Side-chain swaps in an antibody against a clostridial HPr domain

The target was an HPr domain-containing protein from Clostridia, possibly a single domain of a longer chain. Its site comprised helical residues and neighbouring loops, presenting both charged and nonpolar side chains. All structures and binding outcomes here are computed predictions, and none was measured by experiment.

Target sequence: MFEMKVRFTEAEEIKSFCALCQKMTSDIDLVSLENPYDRIDGKSIIGLMTLELDVPLLLQVSGDDEESAAEIFSGFAAER

Starting antibody Fv: VH: EVQLQQSGAELVKPGASVKLSCTASGFTSSIVSIHWVKQRPEKGLEWIGRILLKSGKTKYDPKFQDKATITADTSSNTAYLQLSSLTSEDTAVYYCAGIFGFGLGYWGQGTTLTVSS VL: DIQMTQSPASLSASVGETVTITCRASGNINGFLAWYQQKQGKSPQLLVYNADSLADGVPSRFSGSGSGTQYSLKINSLQPEDFGSYYCQHYFNAQFTFGGGTKLEIK

A model of the two together, with the target as the first chain:
Amino acid sequence: MFEMKVRFTEAEEIKSFCALCQKMTSDIDLVSLENPYDRIDGKSIIGLMTLELDVPLLLQVSGDDEESAAEIFSGFAAER
Amino acid sequence: EVQLQQSGAELVKPGASVKLSCTASGFTSSIVSIHWVKQRPEKGLEWIGRILLKSGKTKYDPKFQDKATITADTSSNTAYLQLSSLTSEDTAVYYCAGIFGFGLGYWGQGTTLTVSS
Amino acid sequence: DIQMTQSPASLSASVGETVTITCRASGNINGFLAWYQQKQGKSPQLLVYNADSLADGVPSRFSGSGSGTQYSLKINSLQPEDFGSYYCQHYFNAQFTFGGGTKLEIK
């Protein structure tokens, strides 16, 4: 399983993030750093539209193509 | 702005080894990986491999698996490409490039390597 | 490993024309594809990423398209500064492979 912290600064980033997740075969979740039971499927645009901007989240990627995640999602890194 | 500065041109003999360097400056926290790319005279681009800067994990094109070794020193924001057992086929320009977001958005100026008797 | 076949290898066109360069992947790359421009004596520069997204500062006369195994770069209203070489590259599944390149010459 691959993990990194991400942060979205505008709604368009959330749309771009979802589109990338849907292109991957891995399972992708965004997890609240304050409540690990609060999880959103990275492939669900409806779920992702509930996200708050500028709040760091834990990205979890698990599957056959998880090795790609570090580079694919690098534009969403929380510390940028 | 992120900039990648590469080491100077090299003239080396067949059978030797060489170590090329690529130093990142600017907002370097946005670079996830450094890639190395070969371009022979009048030829296209060949991907050699890359290193993930955070973990040090490498990946190579199988063609370069026994030719190239990529390392990094995170304290100096520098990646290295070591090429061993040099032949005339290693004569090329070598680029380093960095990932920001998607694709190789940052490129060094290139280092010319000449392998000649 | 997925190979890239880029065509044409060379292309001549006049200023103001529209040109299209294509890349075919030997397997599905799910839109994980970039296009680069390299002017003679210079480093490559990113034009397009994720098949159809323009990199910052790239003129809107450039556009990328495609899905699956077939991808294209289109240059509308060709300008003198557009001559040079163009390369596609896939980055599907942590593999990175360049196409053979297209040399674009302006008549």
């Amino acid at each position: 399983m691959f993990e990194m912290k991400v942060r979205f600064t505008e709604a368009e980033e959330i749309k771009s993030f979802c589109a990338l997740c849907q292109k991957m075969t891995s399972d992708i979740d965004l997890v609240s750093l304050e409540n690990p039971y609060d999880r959103i499927d990275g492939k669900s645009i409806i779920g992702l539209m509930t996200l708050e901007l500028d709040v760091p989240l834990l990205l979890q990627v698990s599957g056959d193509d998880e090795e790609s995640a570090a580079e694919i999602f690098s534009g969403f890194a929380a510390e940028r | 702005e992120v900039q990648l500065q590469q080491s100077g041109a090299e003239l080396v003999k067949p059978g030797a080894s060489v170590k090329l360097s690529c130093t990142a400056s600017g907002f370097t926290s946005s670079i996830v990986s450094i890639h190395w790319v070969k371009q022979r005279p009048e030829k296209g681009l060949e991907w050699i491999g890359r290193i993930l800067l955070k973990s040090g994990k490498t990946k190579y094109d199988p063609k370069f698996q026994d030719k190239a070794t990529i390392t990094a020193d995170t304290s100096s924001n520098t990646a290295y490409l070591q090429l061993s057992s040099l032949t005339s086929e290693d004569t090329a320009v070598y680029y380093c490039a960095g990932i920001f977001g998607f694709g190789l958005g940052y490129w060094g100026q290139g280092t010319t390597l000449t392998v000649s008797s | 490993d997925i190979q890239m076949t880029q065509s044409p290898a060379s292309l001549s066109a006049s200023v103001g024309e529209t040109v299209t360069i294509t890349c075919r992947a030997s397997g599905n790359i799910n839109g994980f594809l970039a296009w680069y421009q390299q002017k003679q004596g210079k480093s490559p520069q990113l034009l397009v990423y994720n098949a159809d997204s323009l990199a910052d500062g790239v003129p809107s006369r450039f556009s990328g398209s495609g899905s699956g195994t077939q991808y294209s770069l289109k240059i509308n209203s060709l300008q003198p500064e557009d001559f040079g070489s163009y390369y596609c590259q896939h980055y599907f599944n942590a593999q990175f492979t360049f196409g053979g390149g297209t040399k674009l010459e302006i008549k």

Residues are numbered sequentially along each chain, not by an antibody convention. Each mutant was made from and compared with the best design so far, called the reference.

The first swap was heavy-chain Leu52 to Phe, where leucine had packed against target Glu71. The mutant was expected to be a much weaker binder. It could not be placed reliably on the target, perhaps because the rigid ring needed more room.

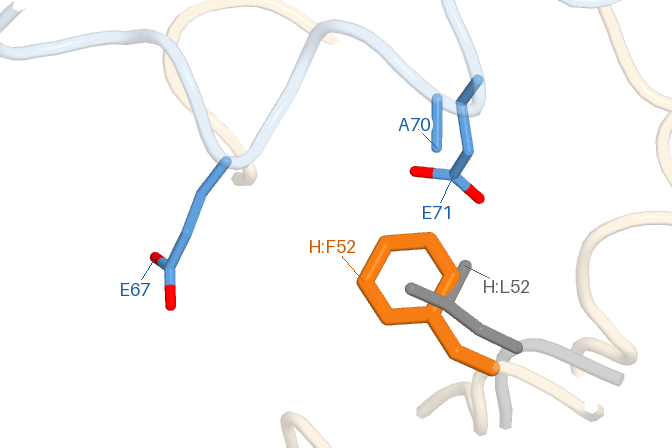
Heavy-chain Leu52 to Phe near target Glu67, Ala70 and Glu71, with the old side chain gray, the new one orange and target residues blue. Throughout, dashed lines are the polar contacts of just the one model drawn; the text goes by what most predictions agree on, which may be fewer bonds.

Heavy-chain Arg50, which formed a salt bridge with target Glu71, was swapped to Phe. The prediction was a far weaker binder, with no dependable docked structure. Phenylalanine could not replace the positive charge, which probably mattered beside this carboxylate.

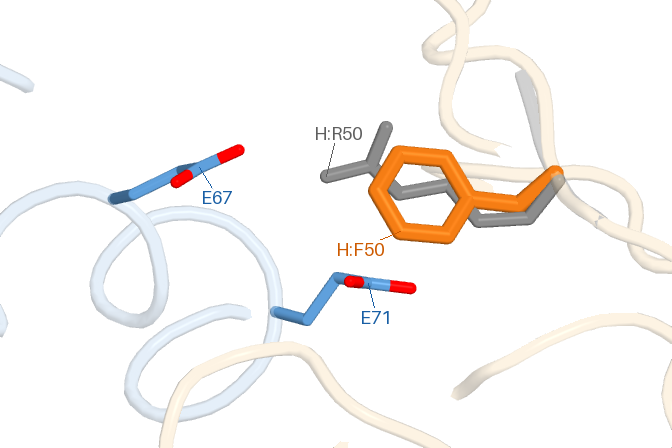
Heavy-chain Arg50 to Phe, overlaid on the reference pose near target Glu67 and Glu71.

One mutant combined heavy-chain Val32 to Ser, heavy-chain His35 to Leu and light-chain Asn30 to Tyr. Valine had rested against target Glu71 and Ser74, while histidine hydrogen-bonded to Glu71 and asparagine to the target's Lys23 backbone. A much weaker binder was expected, and its placement was uncertain. Leucine's inability to hydrogen-bond may have contributed, but no swap was isolated.

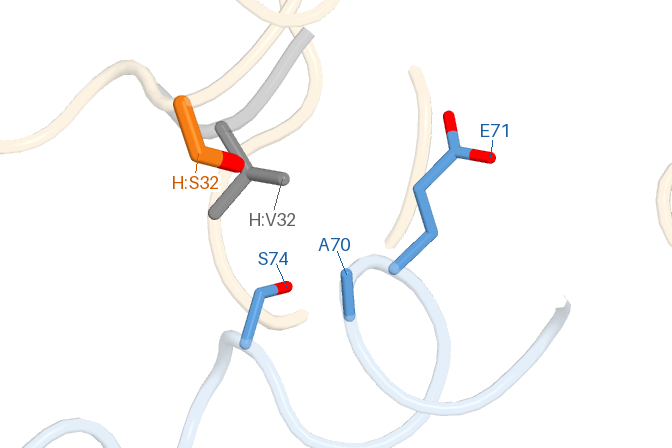
Heavy-chain Val32 to Ser, overlaid on the reference pose near target Ala70, Glu71 and Ser74.

Light-chain Phe96 to Tyr added a hydroxyl to a CDR-L3 ring lying against target Glu71. This mutant was expected to be a stronger binder and became the reference. Tyrosine hydrogen-bonded to Glu71, plausibly helping to satisfy its carboxylate. Elsewhere, heavy-chain Leu52 reached target Ala70, and heavy-chain Phe102 left target Ile72.

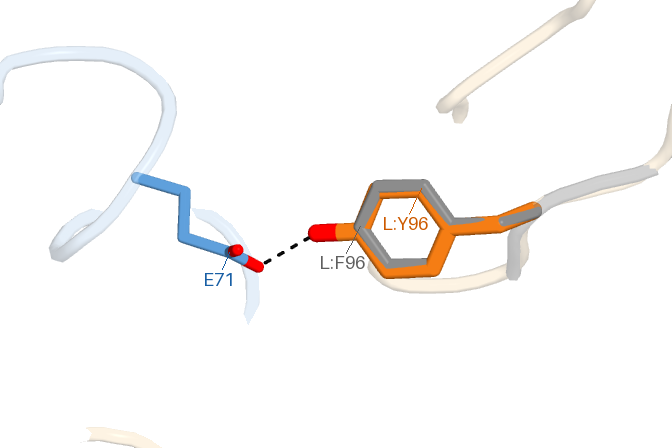
Light-chain Phe96 to Tyr beside target Glu71.

Heavy-chain His35 to Lys was joined by light-chain Asn93 to Thr and Ala94 to Tyr. Histidine had bonded to target Glu71, and asparagine had grazed target Asp64, Asp65 and Ser68. Alanine had touched target Glu67 and bonded through its backbone to Ser68. The result was predicted to be a far weaker binder, without a trustworthy pose. Lysine may have lacked histidine's geometry, or tyrosine may have crowded the helix.

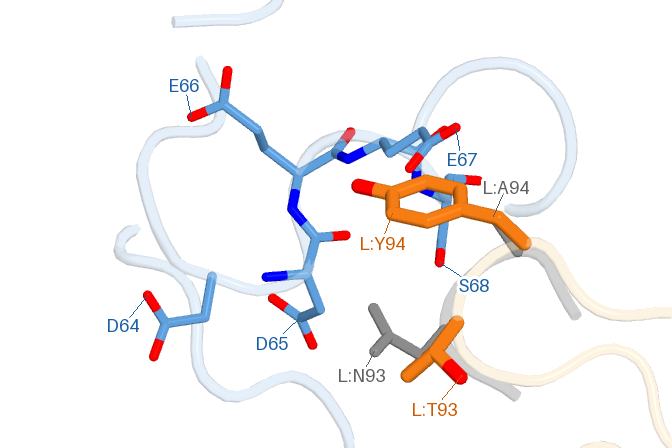
Light-chain Ala94 to Tyr and Asn93 to Thr, overlaid on the reference pose along target Asp64 through Ser68.

Heavy-chain Arg50 to Leu and Leu52 to Phe came with light-chain Gly31 to Leu. The old residues had, respectively, paired with target Glu71, packed against Ala70 and Glu71, and brushed Lys23. Again a much weaker binder was expected, with no convincing pose. This agreed with the earlier single swaps at both heavy-chain positions and revealed little about the glycine.

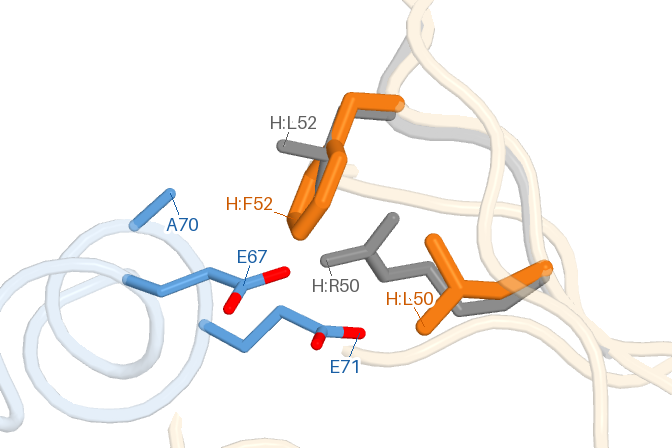
Heavy-chain Leu52 to Phe and Arg50 to Leu, overlaid on the reference pose near target Glu67, Ala70 and Glu71.

Another mutant carried heavy-chain Val32 to Tyr and Leu52 to Asp, plus light-chain Asn50 to Phe. Both heavy-chain residues had touched target Ala70, valine also meeting Ser74 and leucine Glu71. Asparagine had only skimmed target Leu20 and Lys23. The mutant was expected to be a far weaker binder, and its docking was unresolved. Repulsion between the aspartate and Glu71 was one possible cause, and the added bulk another.

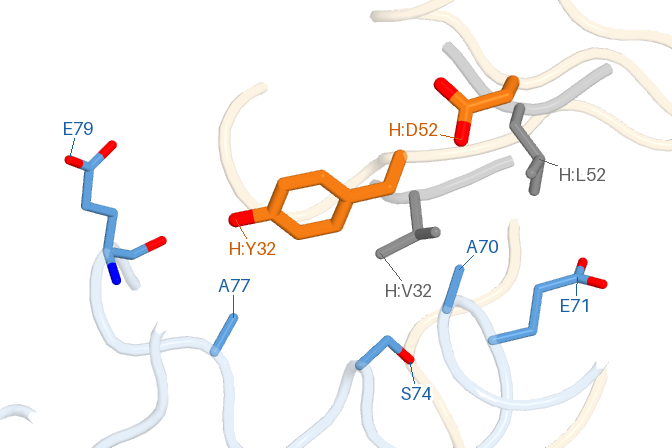
Heavy-chain Val32 to Tyr and Leu52 to Asp, overlaid on the reference pose near target Ala70, Glu71 and Ser74.

Heavy-chain Thr28 to Ser and Gly105 to Asp changed residues with no lasting target contact, while light-chain Tyr96 to Phe removed the hydroxyl bonded to target Glu71. The combination was expected to be a stronger binder and was carried forward. Phenylalanine packed against Glu71, as did heavy-chain Arg50, and heavy-chain Gly101 gained a backbone-to-backbone hydrogen bond with target Gly75. Neither new heavy-chain residue engaged the target, so any benefit from them was presumably indirect. The tyrosine hydroxyl was evidently dispensable here.

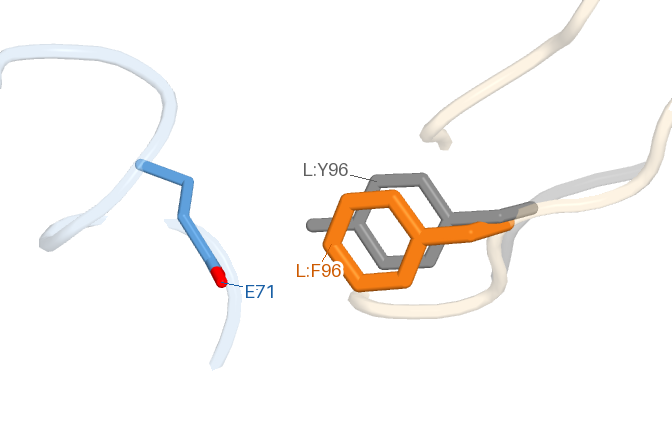
Light-chain Tyr96 to Phe beside target Glu71.

Heavy-chain Ser33 to Gly removed a CDR-H1 side chain that touched and hydrogen-bonded to target Glu71. The calculation pointed to a much weaker binder. Glycine made no persistent contact, and although neighbouring residues found new contacts, these apparently could not replace the serine hydroxyl.

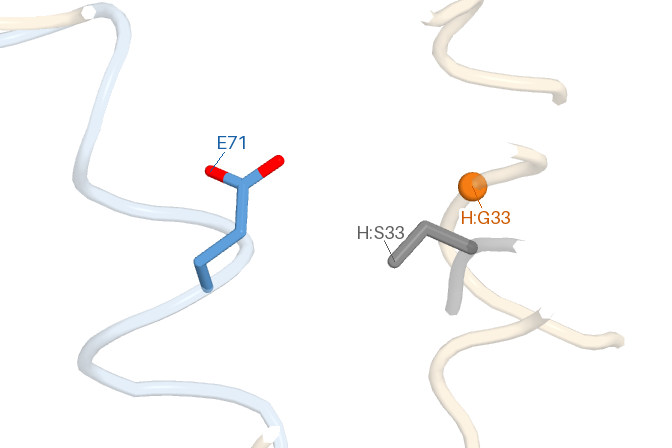
Heavy-chain Ser33 to Gly beside target Glu71.

Light-chain Phe92 to Tyr, Ala94 to Gly and Phe96 to Tyr were made together. Position 92 had lacked stable contact, alanine had met target Glu67 and Ser68, and position 96 had rested on Glu71. A stronger binder was expected, and it became the reference. Tyr92 hydrogen-bonded to target Asp65 and packed against it and Ile72, Tyr96 bonded to Glu71 again, and Gly94 lost contact. Pairing hydroxyls with carboxylates probably helped, though the credit could not be divided.

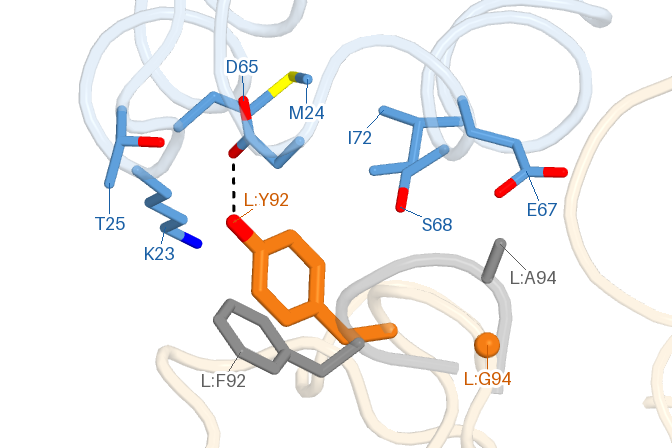
Light-chain Phe92 to Tyr and Ala94 to Gly near target Asp65, Glu67, Ser68 and Ile72.

Heavy-chain Leu52 to His and Gly101 to Ser accompanied light-chain Asn93 to His. Leucine had packed on target Glu71, glycine's backbone had bonded to Ser74 and Gly75, and asparagine had contacted Asp65 and Ser68. The mutant was expected to be a weaker binder. His52 hydrogen-bonded to target Glu71, His93 added a bond to the target's Asp64 backbone, and Ser101 kept the backbone bonds. However, heavy-chain Val32 and Ser33 stopped packing against Glu71, and heavy-chain Ser29 released target Glu79, suggesting that the new bonds came at the expense of fit.

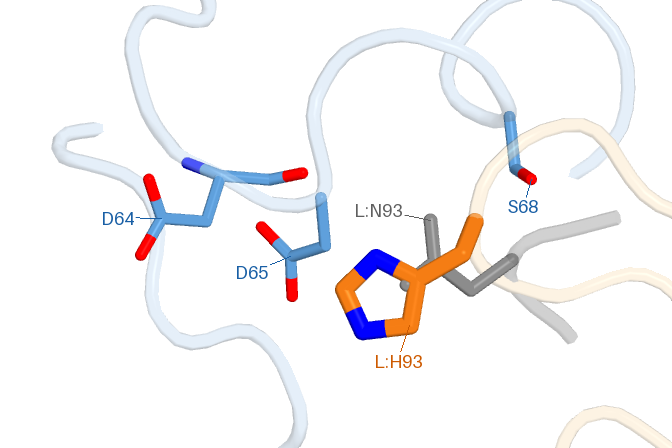
Light-chain Asn93 to His near target Asp64, Asp65 and Ser68.

Light-chain Gln95 to Arg altered a CDR-L3 residue without sustained target contact. It yielded what was expected to be a stronger binder, and the swap was kept. Arginine made no steady contact either, and light-chain Asn50 lost its packing against target Leu20, so contacts did not explain the gain. Long-range attraction to the acidic site was one possibility.

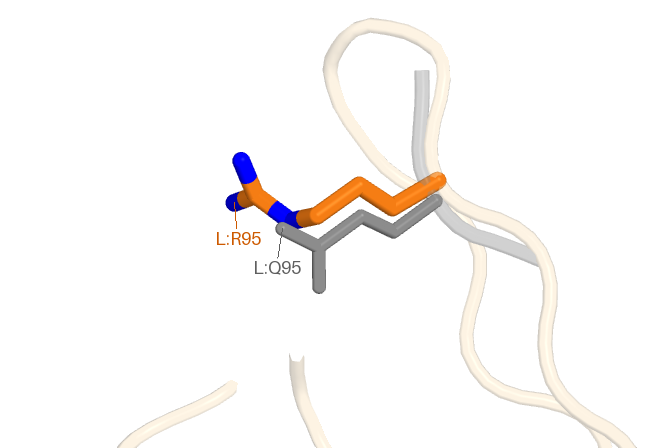
Light-chain Gln95 to Arg, with no target residue near enough to draw.

Heavy-chain Ser28 to Gln and Phe100 to Leu were combined with light-chain Asn30 to Trp. Serine had grazed target Arg80, phenylalanine had packed and backbone-bonded to it, and asparagine had lain against target Lys23. A far weaker binder was predicted, with no reliable placement. Losing the ring beside arginine or crowding lysine with tryptophan could have been responsible.

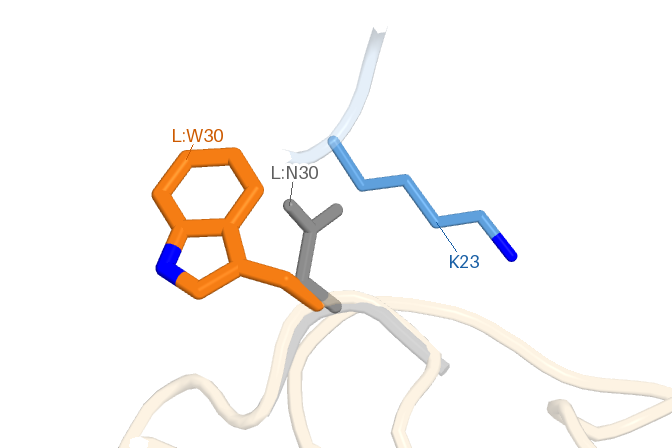
Light-chain Asn30 to Trp, overlaid on the reference pose beside target Lys23.

Heavy-chain Ile99 to Asn replaced a CDR-H3 residue packed against target Glu71. This was expected to be a much weaker binder. Asparagine hydrogen-bonded to Glu71, but heavy-chain Gly101 lost its bond to target Gly75, and heavy-chain Phe102 left target Gly75 and Phe76. Isoleucine's branched, nonpolar shape had probably helped position the loop.

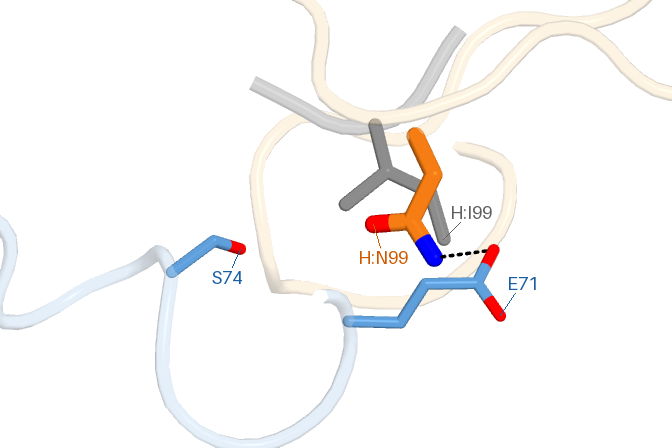
Heavy-chain Ile99 to Asn near target Glu71 and Ser74.

Heavy-chain Ser55 to Lys, Ile99 to Leu and Gly101 to Tyr were tested together. Serine had made no regular contact, isoleucine had touched target Glu71, and glycine had bonded to Ser74 and Gly75. The expectation was a far weaker binder. Lysine brushed target Glu3, leucine also reached Ser74, and tyrosine added packing on Gly75 and Arg80. Yet heavy-chain Val32 and Ser33 lost hold of Glu71, including the serine hydrogen bond, which may have outweighed these additions.

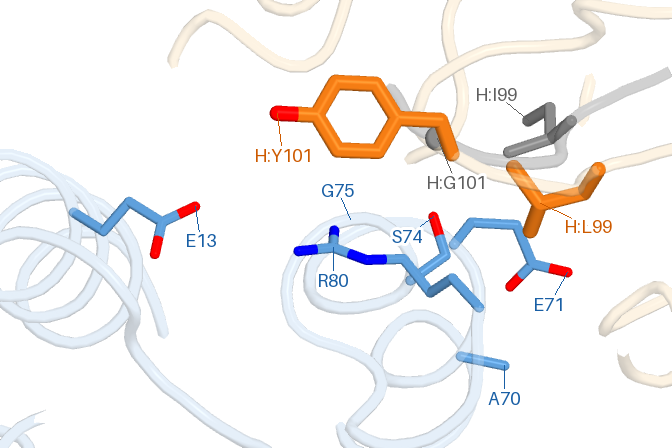
Heavy-chain Gly101 to Tyr and Ile99 to Leu near target Glu71, Ser74, Gly75 and Arg80.

The best design was therefore the reference obtained with light-chain Gln95 to Arg, expected to be a much stronger binder than the start. It also carried heavy-chain Ser28 and Asp105 and light-chain Tyr92, Gly94 and Tyr96.

Final sequence: VH: EVQLQQSGAELVKPGASVKLSCTASGFSSSIVSIHWVKQRPEKGLEWIGRILLKSGKTKYDPKFQDKATITADTSSNTAYLQLSSLTSEDTAVYYCAGIFGFGLDYWGQGTTLTVSS VL: DIQMTQSPASLSASVGETVTITCRASGNINGFLAWYQQKQGKSPQLLVYNADSLADGVPSRFSGSGSGTQYSLKINSLQPEDFGSYYCQHYYNGRYTFGGGTKLEIK

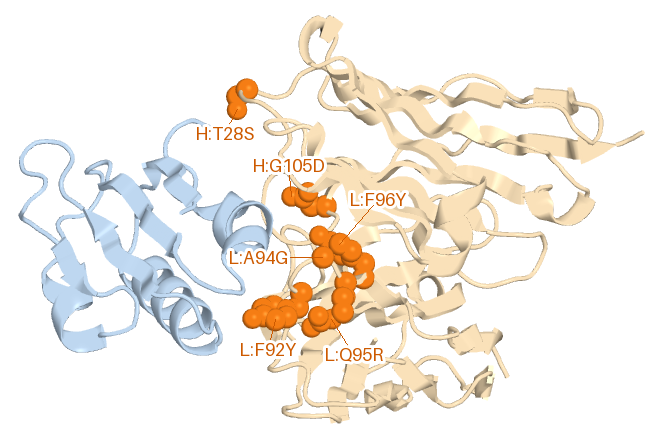
The final complex, with the target pale blue, the antibody pale orange and side chains differing from the start as orange spheres.

Overall, the predictions favored surrounding target Glu71 with hydrogen-bond donors (heavy-chain Ser33 and His35, light-chain Tyr96) and aliphatic packing (heavy-chain Val32, Leu52 and Ile99). Single swaps supported keeping heavy-chain Ser33, Leu52 and Ile99, and also Arg50, although its salt bridge was absent from the final model. Around this centre, the favored design set aromatic rings against the target: heavy-chain Phe100 on Arg80, heavy-chain Phe102 on Gly75 and Phe76, and light-chain Phe32 on Lys23 and Ile72. Heavy-chain Gly101 supplied backbone bonds to target Ser74 and Gly75, light-chain Tyr92 offered a hydroxyl to target Asp65, and light-chain position 95 preferred arginine to glutamine. The predictions disfavored phenylalanine at heavy-chain positions 50 and 52, removal of the heavy-chain Ser33 hydroxyl, and new hydrogen bonds gained at the cost of existing packing.